Scientist: How does a small protein grip a surface that mixes positive and negative charges with aromatic rings and exposed backbone? That is the problem at this site on a CdiA-CT RNase A domain-containing protein from Gammaproteobacteria.

The target sequence is: MIDRHVGKTEAELVDRVSAGNTKIASTFTDRATAQAVTSKAIDSNRSKIRDYLSGSQKGYLELDYKSPDAIGISVIRGSASAVPATNVRIIIARDFSMPEGYKIITGYPMP

The starting 69-residue minibinder is: MDIIEKFLEGMDIEDEESIEENAKKFAKMIKALVKKGKISEKEYIKEFAGYYPSEFREDALKYLRKFLS

Here is the predicted structure of the unmutated complex.
Amino acid sequence: MIDRHVGKTEAELVDRVSAGNTKIASTFTDRATAQAVTSKAIDSNRSKIRDYLSGSQKGYLELDYKSPDAIGISVIRGSASAVPATNVRIIIARDFSMPEGYKIITGYPMP
Amino acid sequence: MDIIEKFLEGMDIEDEESIEENAKKFAKMIKALVKKGKISEKEYIKEFAGYYPSEFREDALKYLRKFLS
């Protein structure tokens, strides 16, 4: 899990969007939450992952998962305050050196 | 791993402000390979954009097409 998305404060996310690298910055509440929701996102997308791994699609695979509860926050550049995030996006790459056949490139909450 | 794959896998796909520069560099690389007759341009436009998350794909395509034109 990429550290830029785990256990960050609202102030750290504000700094990130102010630096100009992104219009939105997000964080999972903590590492345990990130790990649990990533596992759920993988489990809920098994057929999409299987098709990606067996196919010829170039690039990365994008997986979406909606949690029933907020699992983090997002800060949007220009907004007055952070908003709760209940959606999760996981990006994976085909990697046949891994037992699963893929590796996680990044994962982040979304509102 | 070939030079194209190394470039694409080296991109910070969460860095929105780097998309234009990455597209510019990638366009130069594939133009050189197309001129040598080694690749087809159309295949690599889709591949470049496919490394970015959905929120950045339109911009990635826009910039790459701009620099290939």

Colleague: Every structure and outcome here is a computed prediction, not an experimental measurement. Each design makes swaps in the reference, meaning the best binder so far.

Scientist: Does S54R tend to improve or spoil binding?

Colleague: It is predicted to spoil it. The binder's loop serine hydrogen-bonds to target E62. Arginine forms salt bridges with target E62 and D64 but approaches the positive R89, and binder G50 loses its backbone bond to target Y60. Those costs may outweigh the new bridges.

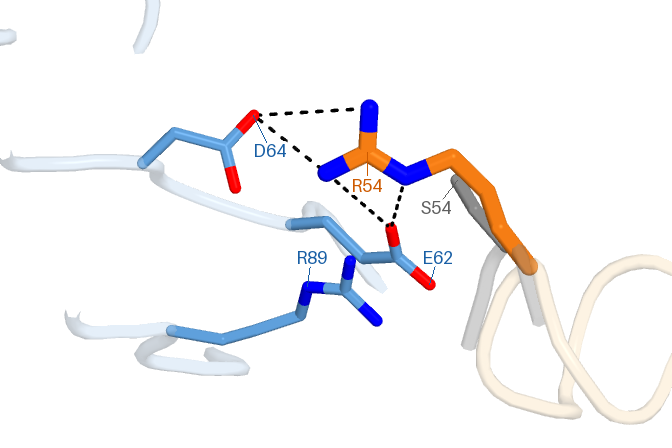
S54R is shown with the old side chain gray, the new one orange, and target E62, D64 and R89 blue. Each close-up shows one of several predicted models, with close polar atoms joined by dashes; some don't hold up in repeat predictions, and the text doesn't count them.

Scientist: Is complex formation favoured or disfavoured by I13M?

Colleague: Disfavoured, in the prediction. This loop isoleucine rests against target Y60, while methionine also reaches target I91, I105 and T106. The wider contact doesn't explain the decline, though ordering a flexible side chain may carry a cost.

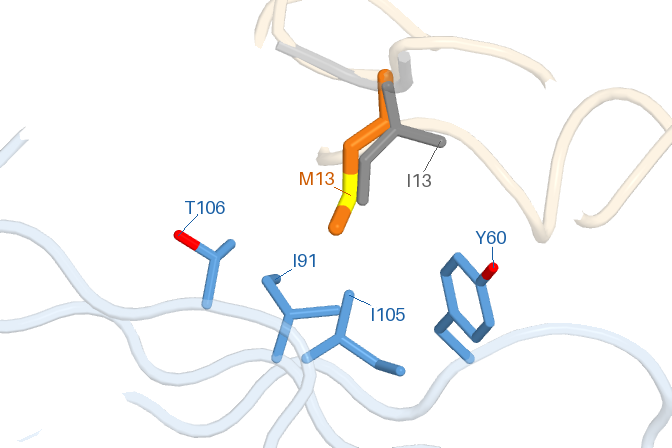
I13M is shown with target Y60, I91, I105 and T106.

Scientist: Is E14Q favourable or unfavourable for binding?

Colleague: Strongly unfavourable, as modelled. Glutamine keeps this loop position's hydrogen bonds to target H5 and T106 but loses the salt bridge to target R4. Backbone bonds from binder E16 to target N21 and binder G50 to target Y60 also go. Since the shape hardly changes, the charge probably matters.

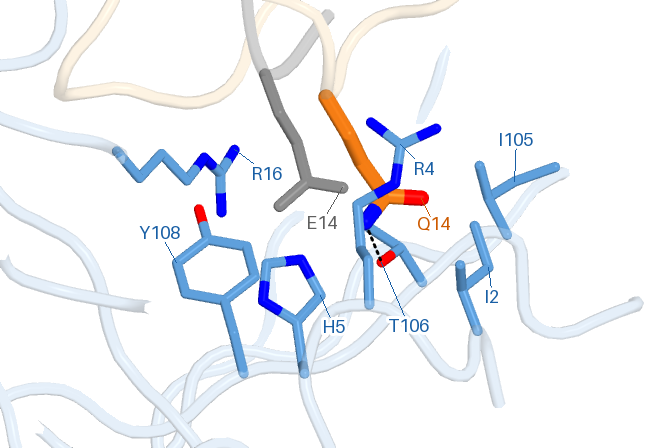
E14Q is shown with target R4, H5 and T106.

Scientist: Does E16L+S54W improve or spoil binding?

Colleague: It spoils predicted binding badly. In the reference, binder E16 in helix 2 pairs with target K23, and binder S54 bonds to target E62. With both turned hydrophobic, the binder cannot be placed reliably, and the blame can't be divided.

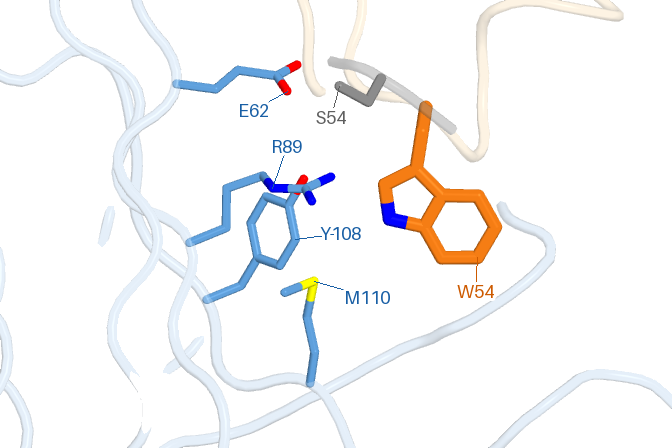
S54W is shown with target E62, R89 and Y108.

Scientist: Is the complex favoured or disfavoured by E9K?

Colleague: Favoured, by prediction, so this becomes the reference. Both side chains, in helix 1, only graze target Y60, so direct contacts don't explain the gain. Longer-range electrostatics might.

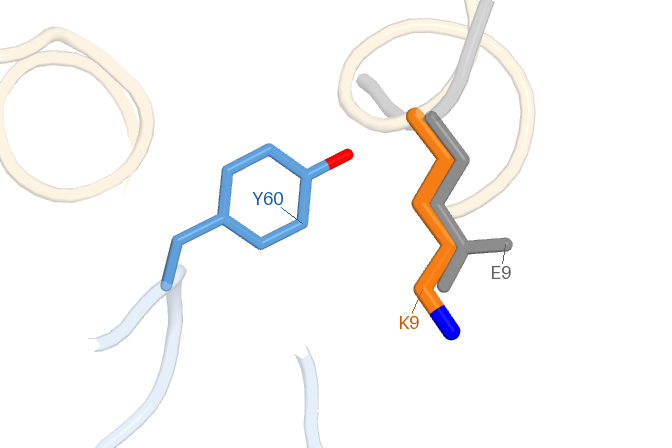
E9K is shown with target Y60.

Scientist: Tell me whether E16L+G50F is favourable or unfavourable.

Colleague: It is computed to be very unfavourable. Leucine lies against target N21 and T22, giving up the salt bridge to K23 and the backbone bond to N21. Phenylalanine, in helix 3, retains glycine's backbone bond to target Y60. The visible losses are at position 16, but either swap could contribute.

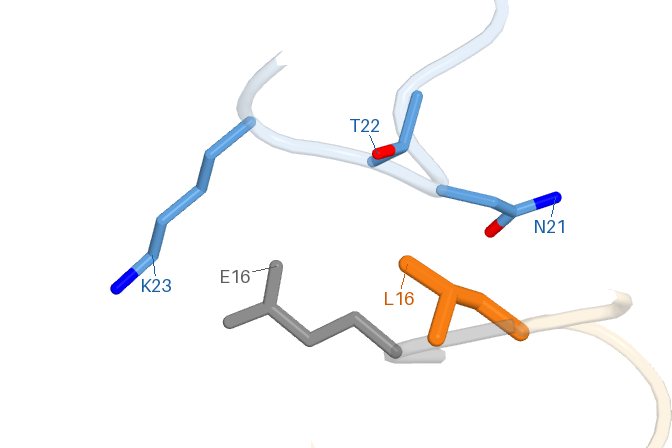
E16L is shown with target N21, T22 and K23.

Scientist: Would E16L+P53L improve binding or spoil it?

Colleague: It is expected to spoil it severely. Binder L16 keeps the backbone bond this time but still lacks the bridge to target K23. In the loop, binder L53 settles against target I91, which proline only skimmed, while binder E14 loses packing on target T106 and binder E55 its bond to target Y108. E16L is a recurring suspect, though not isolated.

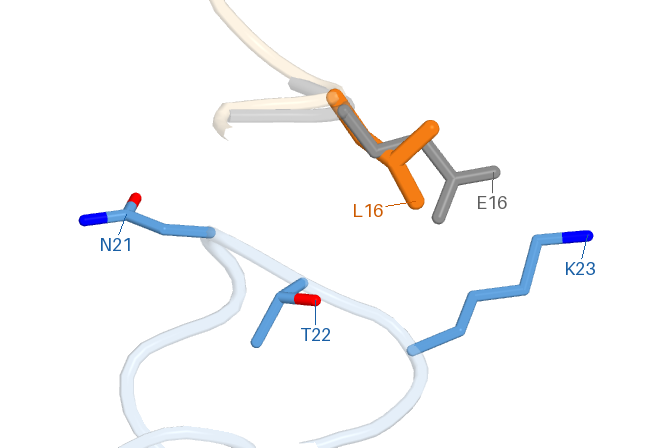
E16L appears beside target N21, T22 and K23.

Scientist: Is complex formation favoured or disfavoured by D15T+E55Y?

Colleague: Heavily disfavoured, as predicted structures give no dependable arrangement. Of these binder loop residues, D15 only brushes target N21 in the reference, whereas E55 bridges to target R89 and hydrogen-bonds to target Y108. Losing E55's interactions is a plausible cause, but the swaps aren't separated.

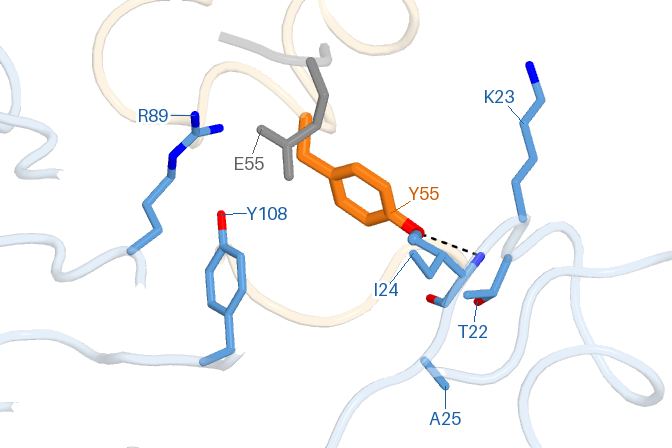
E55Y is shown with target K23, R89 and Y108.

Scientist: Is K9R+E47N favourable or unfavourable?

Colleague: Favourable in the prediction, and both swaps enter the reference. Where lysine hardly met target Y60, arginine lies against it and hydrogen-bonds to the backbone of target R94. Its flat, donor-rich tip suits both jobs. Position 47, in helix 3, contacts target K58 before and after. Neither swap can claim the gain alone.

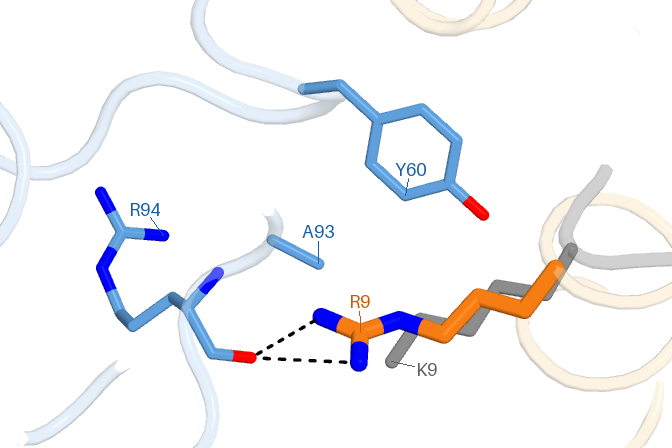
K9R is shown with target Y60, A93 and R94.

Scientist: Does K42E tend to improve or spoil binding?

Colleague: It seems to do neither in the model, so the reference stays. Neither residue at this helix 3 position makes lasting contact with the target, which probably explains why charge reversal is tolerated.

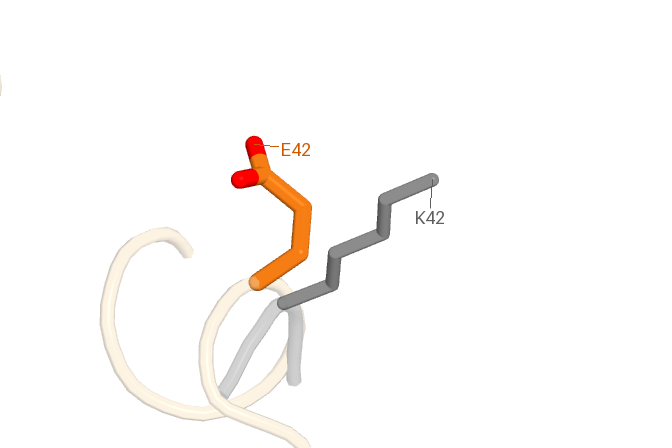
K42E is shown with no target residue close enough to draw.

Scientist: Does R9H+D15E favour or disfavour the complex?

Colleague: It is predicted to disfavour it. The shorter histidine loses the bond to target R94 and scarcely reaches target Y60. Binder position 15 stays marginal against target N21, and binder E17 loses contact with target G20. Either swap may be responsible.

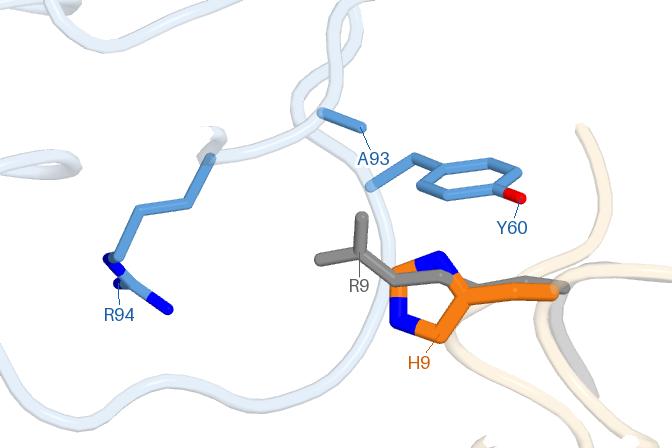
R9H is shown with target Y60, A93 and R94.

Scientist: Would you call R9W+S54K favourable or unfavourable?

Colleague: Very unfavourable, as computed. It removes the arginine that bonds to target R94 and the serine hydroxyl that bonds to target E62. No trustworthy complex emerges, so what the replacements touch is unknown.

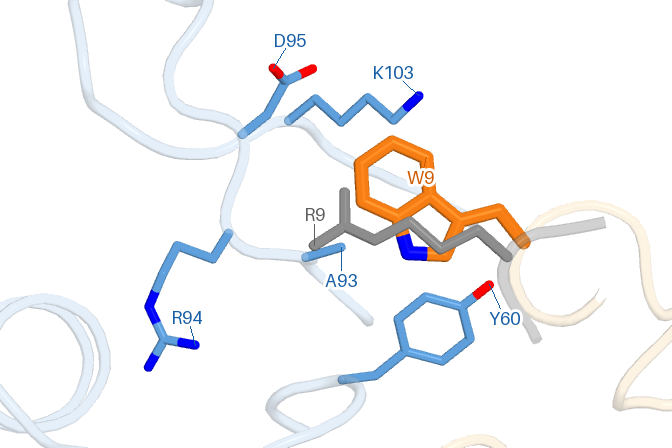
R9W is shown with target Y60, R94 and D95.

Scientist: Does I13T improve or spoil binding?

Colleague: It greatly weakens predicted binding. Threonine, smaller and more polar, nearly loses isoleucine's contact with target Y60. Since methionine also falls short, this spot seems to need a particular hydrophobic shape.

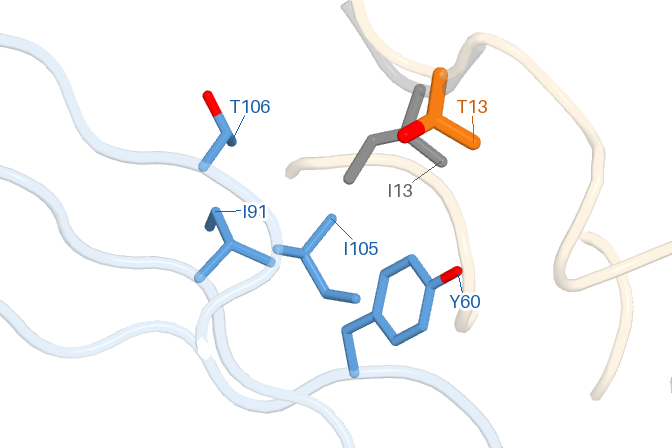
I13T is shown with target Y60, I91, I105 and T106.

Scientist: Is complex formation favoured or disfavoured by R9E?

Colleague: Disfavoured, in the model. Restoring glutamate gives up the packing against target Y60 and the bond to target R94. A new hydrogen bond from binder E16 to the backbone of target K23 apparently doesn't compensate.

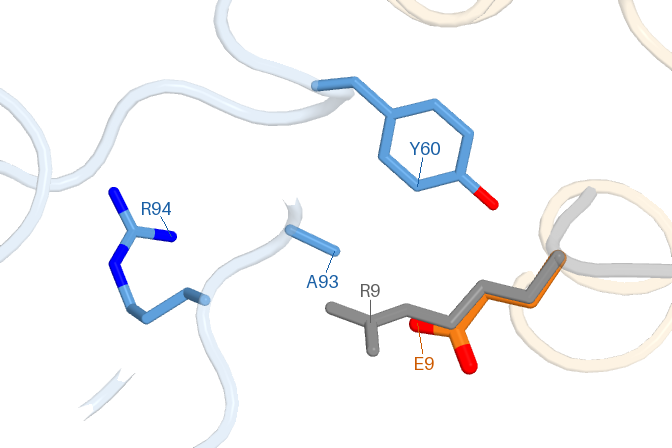
R9E is shown with target Y60, A93 and R94.

Scientist: Is R9I favourable or unfavourable?

Colleague: Neither; it looks neutral in the prediction, and the reference keeps arginine. Isoleucine also lacks the bond to target R94 and only grazes target Y60, so contacts don't explain the tie. Arginine's interactions appear dispensable, and avoiding negative charge here may matter more.

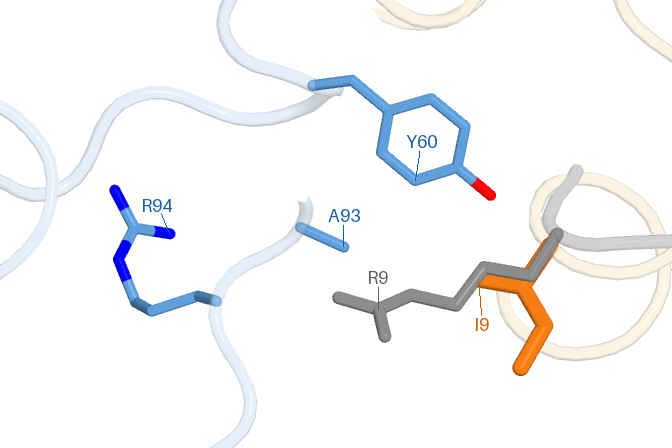
R9I is shown with target Y60, A93 and R94.

Scientist: Would E14M tend to improve or spoil binding?

Colleague: It is predicted to spoil it drastically, leaving the binder's placement uncertain. Methionine cannot reproduce glutamate's salt bridge to target R4 and is a poor hydrogen-bond partner for target H5 and T106. Together with E14Q, this suggests a need for the carboxylate.

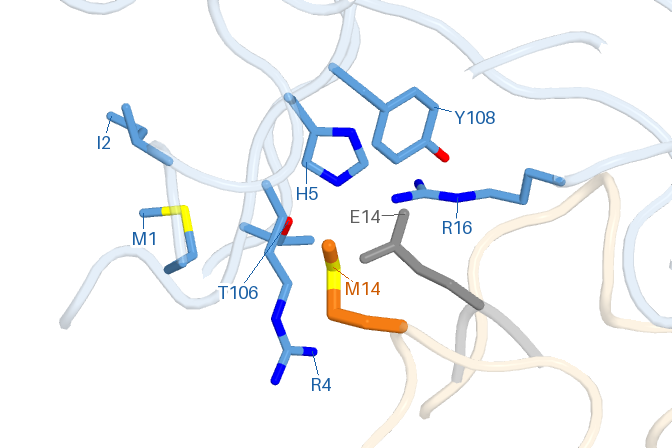
E14M is shown with target R4, H5 and T106.

Scientist: Is the complex favoured or disfavoured by E55R?

Colleague: Disfavoured, as modelled. The hydrogen bond to target Y108 survives, but attraction to target R89 becomes repulsion, and binder R57 loses its salt bridge to target E62. That seems to outweigh removing glutamate's own unfavourable proximity to target E62.

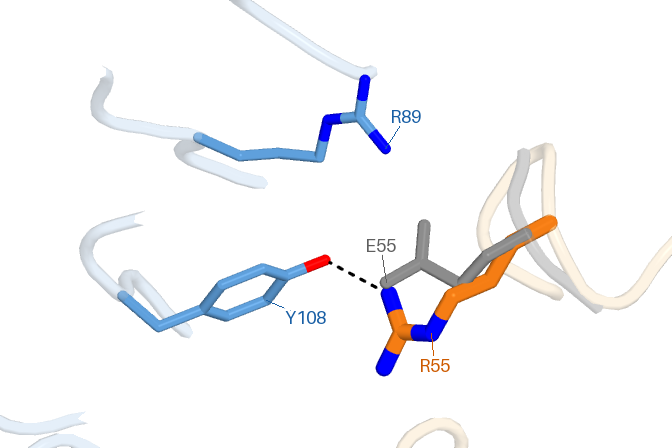
E55R is shown with target R89 and Y108.

Scientist: Which design comes out best overall?

Colleague: The one carrying E9R+E47N relative to the start, reached through E9K. It is predicted to bind better than the starting design, with a confidently modelled interface.

Its sequence is: MDIIEKFLRGMDIEDEESIEENAKKFAKMIKALVKKGKISEKEYIKNFAGYYPSEFREDALKYLRKFLS

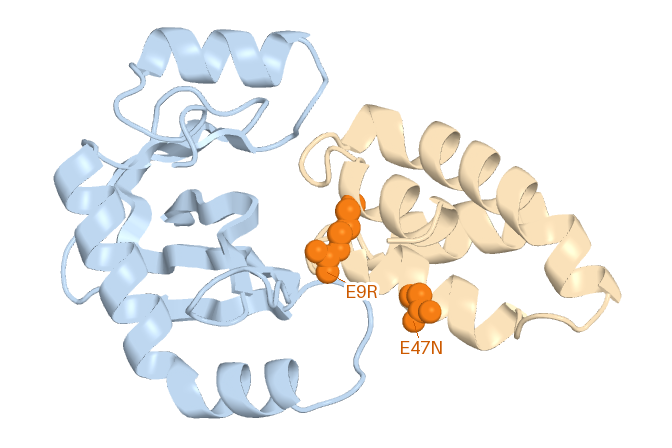
The final complex shows the target in pale blue, the binder in pale orange, and side chains changed from the start as orange spheres.

Scientist: So what does this target want from a binder?

Colleague: The predictions favour acids facing its basic residues: most clearly binder E14 at target R4, H5 and T106, then E55 at target R89, and probably E16 at target K23. They favour isoleucine at binder position 13 against target Y60, and the small, polar S54 beside target E62. At binder position 9, arginine and isoleucine do about equally well.

The modelled interface also pairs binder D12 with target R4 and binder R57 with target E62. Binder G50 and Y51 sit at target Y60, and binder N47 at target K58, though no swap isolates any of these.

The predictions argue against removing the acids at binder positions 14, 16 and 55, putting glutamate at 9, lengthening or making polar the side chain at 13, and bringing positive charge near target R89. Matching charge and shape appears to count for more than adding contacts.